# Mutational analysis of a minibinder against a Vibrio integrase arm-type DNA-binding domain-containing protein

Target sequence: MARTTKSLTDKQISNAKPQDKEYTLFDGNGLRLRVKPNGTKTWLFNYTRPHNGKRANMTFGSYPSLSLTNARKKALGAIETLQAGIDPQVKLKNQQTIEQQRLLSTLAEVTNSWLTVKSATISEKTKVNLQRALNLHLLPKLGNTPITELTAPLVINTLL

Starting minibinder sequence: MSEIEKFKRFLEDFERAKNDKEKMVEVFDEFMNTIDLSKIDEILESLKDYPATSFSSAVIVIFLILMKLTGNPKDFSDFFKHLLSKIER

Folding the sequences together gives this model.
Amino acid sequence: MARTTKSLTDKQISNAKPQDKEYTLFDGNGLRLRVKPNGTKTWLFNYTRPHNGKRANMTFGSYPSLSLTNARKKALGAIETLQAGIDPQVKLKNQQTIEQQRLLSTLAEVTNSWLTVKSATISEKTKVNLQRALNLHLLPKLGNTPITELTAPLVINTLL
Amino acid sequence: MSEIEKFKRFLEDFERAKNDKEKMVEVFDEFMNTIDLSKIDEILESLKDYPATSFSSAVIVIFLILMKLTGNPKDFSDFFKHLLSKIER
């Protein structure tokens, strides 16, 4: 059994066989590969949280979908985030939350939410006319645009 | 006053009212009562060089284009008032 501080090779990873209990291979810089009994190989980044000093693991993805080279790039990016005093798992979670909120606030989402509420108070003819005009002229071109990104130049350049 | 000058005055009035949603609706309704729809193409052409990038200006431009394409300004008035209520503080 090799005792080494050396980084992993692709051959070592591909040859890592499942065992009765999960185990971990170490690449350095906090990067680890967890091998589960079912054969699943998962990249983890082990680090110290900057706000409380506790150890944490952050999942980067599965081998071989995430290659060793790309897992190392993610580890280096997480180290840079830590050097700035930022918890990389909190940063990732916040980025995912912001993107989810952005998608919910698109022009299409606001339009469709309004139509749902408004449909109870307008005639069927008016509803059909509104839906047709919006679906023909507005939403195909701008519907996926977050409302916070709408500007007059964008609208003119997109619709005219 | 030309329609382009009327429209620029409307944008200035609307920008001044952006923190008062009741005043914004009042300014918008007044604009709707005074705009000459035959001049929409001239107004839209003048806006290609307009430096305003605010959300309110984008919504108003969307409204003008839909008025031009459909000829039905009343059908869209409540929709655009709703969009204007989404302006960031």

All structures and outcomes below were computed from models of the binding interface, not measured.

## 1. L44F

L44F, in binder helix 3, decreased predicted affinity relative to the starting design, the initial reference. Phe44 lay against target Leu160 as the leucine had, and binder Leu47 gained contact with target Ile156. These contacts did not explain the loss.

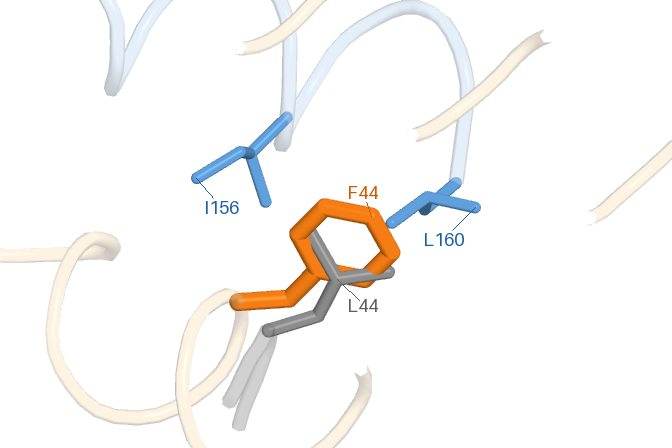
L44F near target Ile156 and Leu160, with the old side chain in gray, the new one in orange and target residues in blue. Dashes in these pictures mark polar contacts in a single prediction; a bond that most other predictions lack is treated as absent in the text.

## 2. F76W

F76W, in helix 5, was predicted to be tolerated, and the reference was kept. The larger ring covered the same nonpolar target residues, Leu130, Ala133 and Leu134. New hydrogen bonds, from binder Asp78 to target Trp114 and from binder His82 to the backbone of target Val110, brought no net benefit.

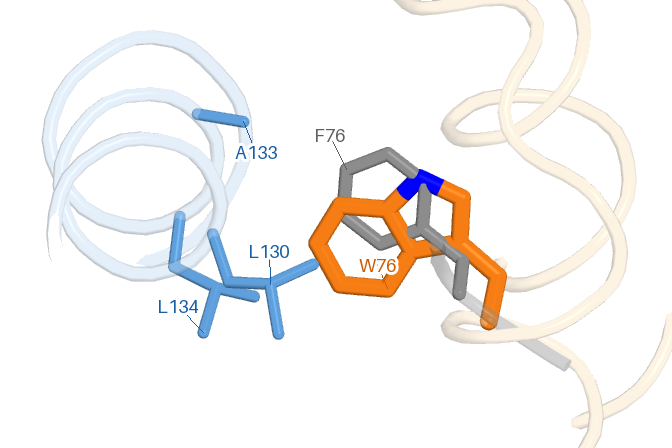
F76W with target Leu130, Ala133 and Leu134.

## 3. F55Y + I62K

F55Y + I62K, both in helix 4, was predicted to be severely damaging and yielded no reliable binding mode. In the reference, Phe55 met target Ile147 and Leu150, and Ile62 met target Leu138 and Val155. Burying a charged lysine there would probably be costly, although the mutations were not separated.

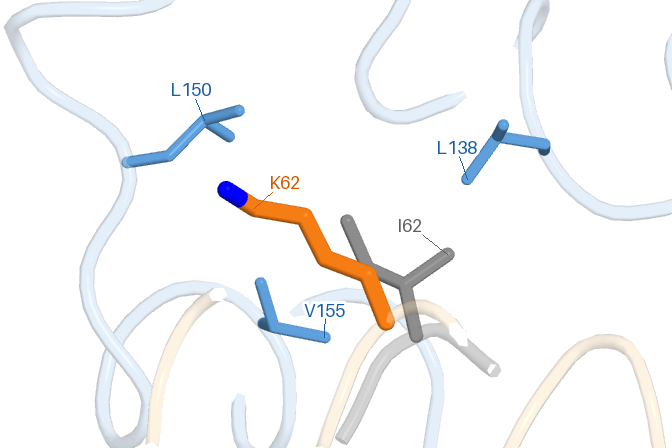
I62K with target Leu138, Leu150 and Val155, the variant superimposed on the earlier pose.

## 4. L69I + D75N

L69I + D75N was expected to be a weaker binder. Position 69 in helix 4 still touched target His137, and position 75 in helix 5 still touched target Leu130, but binder Phe76 lost contact with target Ala133. A small packing shift may have been responsible, though neither mutation could be singled out.

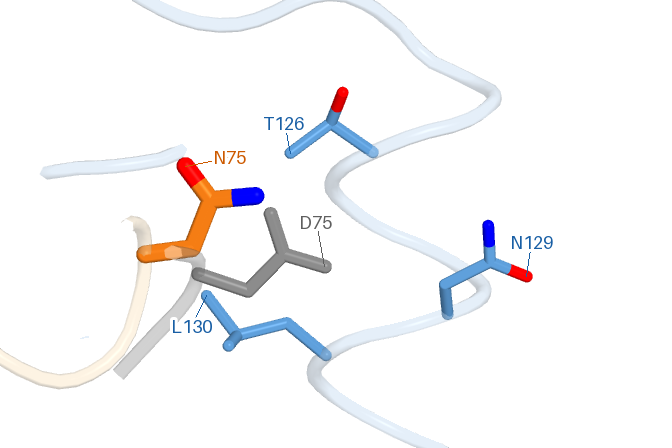
D75N with target Thr126, Asn129 and Leu130.

## 5. F79Y

Predicted affinity increased with F79Y, in helix 5, and this variant became the reference. The ring remained against target Thr111, Trp114 and Leu134, gave up Leu138, and formed a hydrogen bond to Thr111. Binder Asp75 also reached target Thr126. Tyrosine probably suited the site because it preserved the aromatic surface while offering a hydroxyl to a polar neighbor.

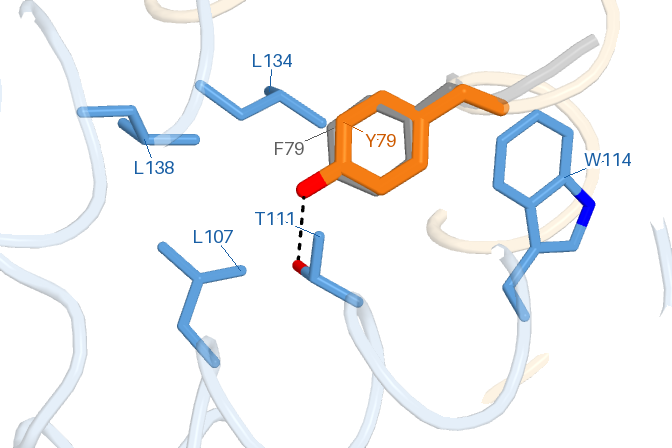
F79Y with target Leu107, Thr111, Trp114, Leu134 and Leu138.

## 6. G71M

G71M was predicted to impair binding greatly. Neither glycine nor methionine at this binder loop position engaged the target consistently, so direct contacts offered no explanation.

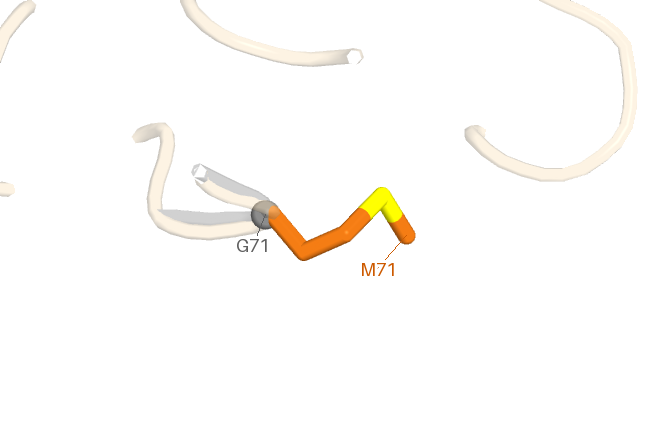
G71M, with no target residue close enough to be drawn.

## 7. K48M + S57I + A58T + D75A

Predicted affinity fell steeply with K48M + S57I + A58T + D75A, and the complex could not be modelled with confidence. In the reference, Lys48 and Ser57 only grazed target Ile156 and Ala152, respectively. Ala58 sat against target Leu150 and Thr151, and Asp75 against target Thr126. Adjacent β-branched residues at 57 and 58 may have crowded or destabilized helix 4, but no mutation was isolated.

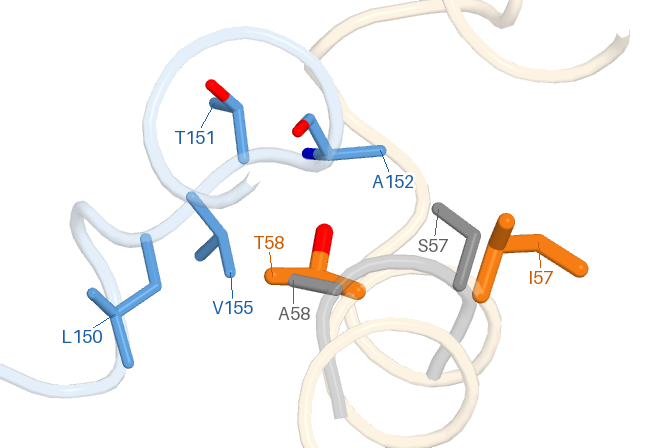
A58T and S57I with target Leu150, Thr151, Ala152 and Val155.

## 8. L66M + L69F

L66M + L69F, in helix 4, was predicted to boost binding and was carried forward in the new reference. Leu66 had only brushed target Ala133, Leu134, His137 and Leu138, whereas Met66 settled against the first three. Phe69 retained the contact with target His137. The longer, flexible methionine plausibly filled a gap, and the phenyl ring may have suited the histidine, but their contributions were not resolved.

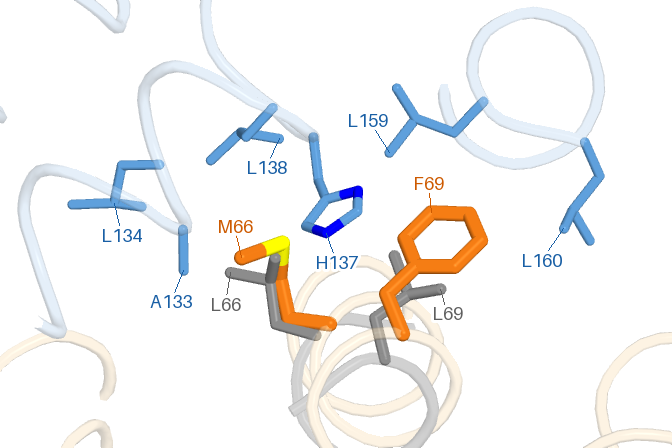
L66M and L69F with target Ala133, Leu134, His137, Leu138, Leu159 and Leu160.

## 9. K48I + D75V + Y79M + H82F

K48I + D75V + Y79M + H82F was expected to be a much weaker binder, and its placement on the target was uncertain. The original residues had contacted target Ile156 (Lys48), Thr126 (Asp75) and Trp114 (Tyr79 and His82). Methionine lacked both the ring and the hydroxyl that Tyr79 directed at target Thr111, a possible cause among the four changes.

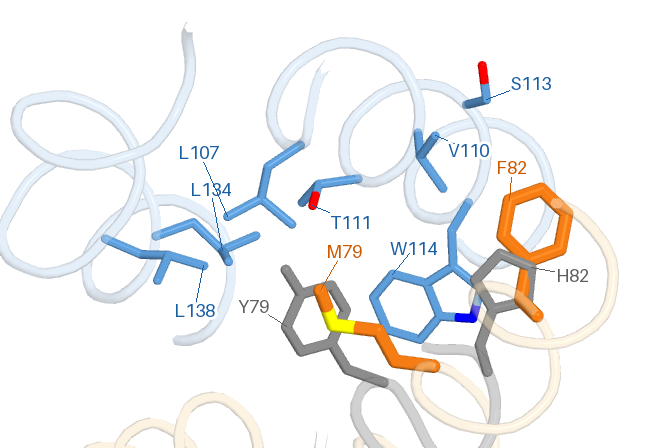
Y79M and H82F with target Leu107, Val110, Thr111, Ser113, Trp114, Leu134 and Leu138.

## 10. L44M + K48N + M66D + D78S

L44M + K48N + M66D + D78S was predicted to diminish binding sharply, leaving no dependable model of the complex. Leu44 and Lys48 had rested against target Leu160 and Ile156. M66D introduced a charge facing target Ala133 and Leu134, while D78S removed the salt bridge to target Lys118. Either of these last two could have contributed.

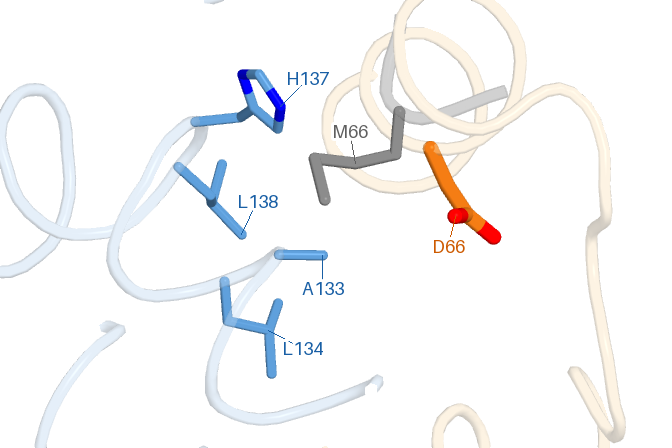
M66D with target Ala133, Leu134, His137 and Leu138, the variant superimposed on the earlier pose.

## 11. F69R

F69R left predicted affinity essentially unchanged and was not adopted. Arg69 lay along target His137, as the phenylalanine had, and added hydrogen bonds to the backbone of target His137 and Leu159. These may merely have offset the cost of desolvating and ordering a long, charged side chain.

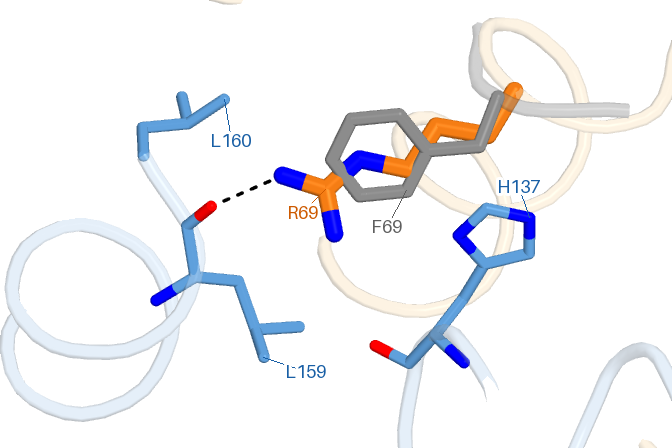
F69R with target His137, Leu159 and Leu160.

## 12. A58S + F69R

A58S + F69R was predicted to impair binding. Arg69 repeated its previous contacts, and Ser58 met target Leu150 and Thr151 as the alanine had. Because F69R alone was neutral, the serine was the likelier cause, perhaps through an unpaired hydroxyl or its lower helix propensity.

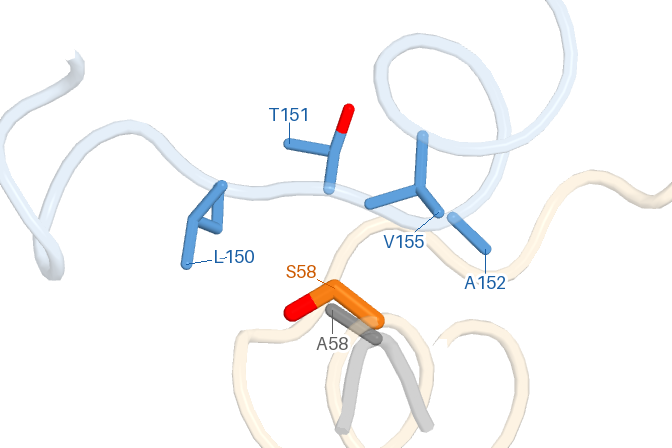
A58S with target Leu150, Thr151, Ala152 and Val155.

## 13. R16K + V25D + A52P + H82F

R16K + V25D + A52P + H82F was predicted to be advantageous, and all four mutations entered the reference. Positions 16 and 25, in helices 1 and 2, had no persistent target contact before or after. In a binder loop, Pro52 rested against target Ala152, which Ala52 had only skimmed. In helix 5, Phe82 kept the histidine's contact with target Trp114 and also reached Val110. Fuller nonpolar packing at these two sites was a plausible explanation, although no mutation was tested alone.

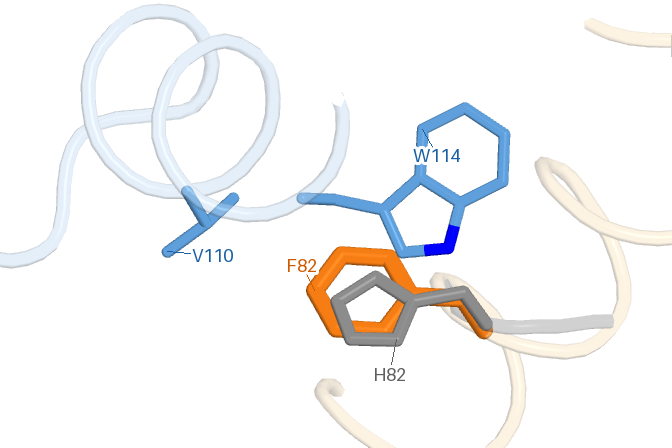
H82F with target Val110 and Trp114.

## 14. A58T + I62F + I65V + R89Y

A large decrease in predicted affinity followed A58T + I62F + I65V + R89Y. Thr58 kept its neighbors and added a hydrogen bond to the backbone of target Ala152. Phe62 reached beyond target Leu138 and Val155 to Leu107, Leu142 and Leu159. Val65 stayed against target Leu159 and Leu160, while Tyr89 lost the arginine's faint contact with target Thr148.

Despite new contacts elsewhere, binder Val61 lost target Val155 and binder Met66 lost target Leu134. The bulkier residues may therefore have displaced helix 4, gaining contacts at the expense of fit.

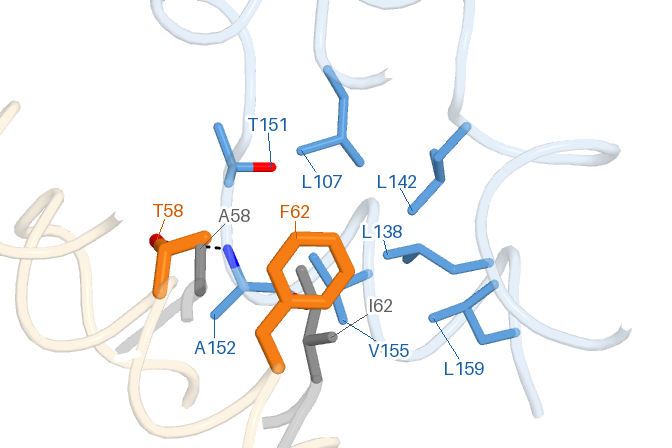
I62F and A58T with target Leu107, Leu138, Leu142, Thr151, Ala152, Val155 and Leu159.

## 15. K48R + Y79H + L83E + K86R

K48R + Y79H + L83E + K86R was predicted to be highly damaging. Arg48 gained contact with target Ile156, but helix 5 lost much of its hold. His79 lacked the hydrogen bond to target Thr111 and only grazed Trp114. Positions 83 and 86 left target Leu107 and Ile147, making only slight contact with Arg102. Binder Asp78 and Phe82 also parted from target Lys118 and Val110. The polar replacements at 79 and 83 probably suited this largely hydrophobic surface poorly.

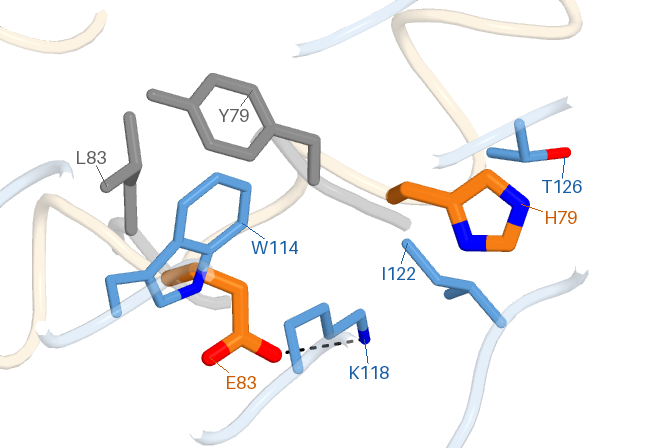
Y79H and L83E with target Trp114, Lys118, Ile122 and Thr126, the old binder superimposed on the new pose.

## 16. G71M

On the current reference, G71M was predicted to be tolerated, but it was not retained. Again, neither residue made lasting contact with the target. The contrast with variant 6 suggested dependence on the surrounding sequence or variability in the predictions, and the contacts could not distinguish these.

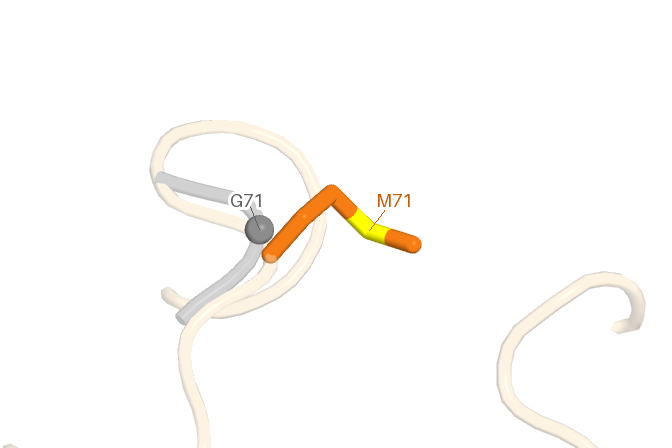
G71M, with no target residue near enough to appear.

## Final design and target preferences

Variant 13 was the best design overall, carrying R16K + V25D + A52P + L66M + L69F + F79Y + H82F. It was expected to be a much stronger binder than the starting design, and its interface was modelled with confidence.

Final minibinder sequence: MSEIEKFKRFLEDFEKAKNDKEKMDEVFDEFMNTIDLSKIDEILESLKDYPPTSFSSAVIVIFLIMMKFTGNPKDFSDYFKFLLSKIER

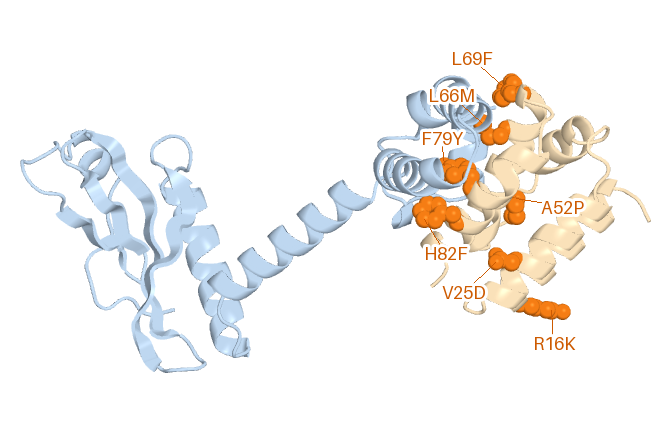
The final complex, with the target in pale blue, the binder in pale orange and side chains that differ from the start as orange spheres.

The predictions favored a mostly hydrophobic interface carried by binder helices 4 and 5. On helix 4, this meant a small alanine at 58 against target Leu150 and Thr151, aliphatic residues at 61, 62 and 65 against target Leu138 and the Val155 to Leu160 stretch, and methionine at 66 against target Ala133, Leu134 and His137. Position 69 accepted phenylalanine or arginine, and loop residues Pro51 and Pro52 covered target Pro153 and Ala152.

On helix 5, the favored arrangement was an aromatic residue at 76, Tyr79 hydrogen-bonded to target Thr111, Phe82 against target Val110 and Trp114, Leu83 against target Leu107, and Asp78 paired with target Lys118.

The predictions disfavored phenylalanine at 44 and variants with charges at 62, 66 or 83, hydroxyl-bearing residues at 58, added bulk at 62, or methionine or histidine at 79. Most of these changes were examined only in combination, so their individual effects remained inferences.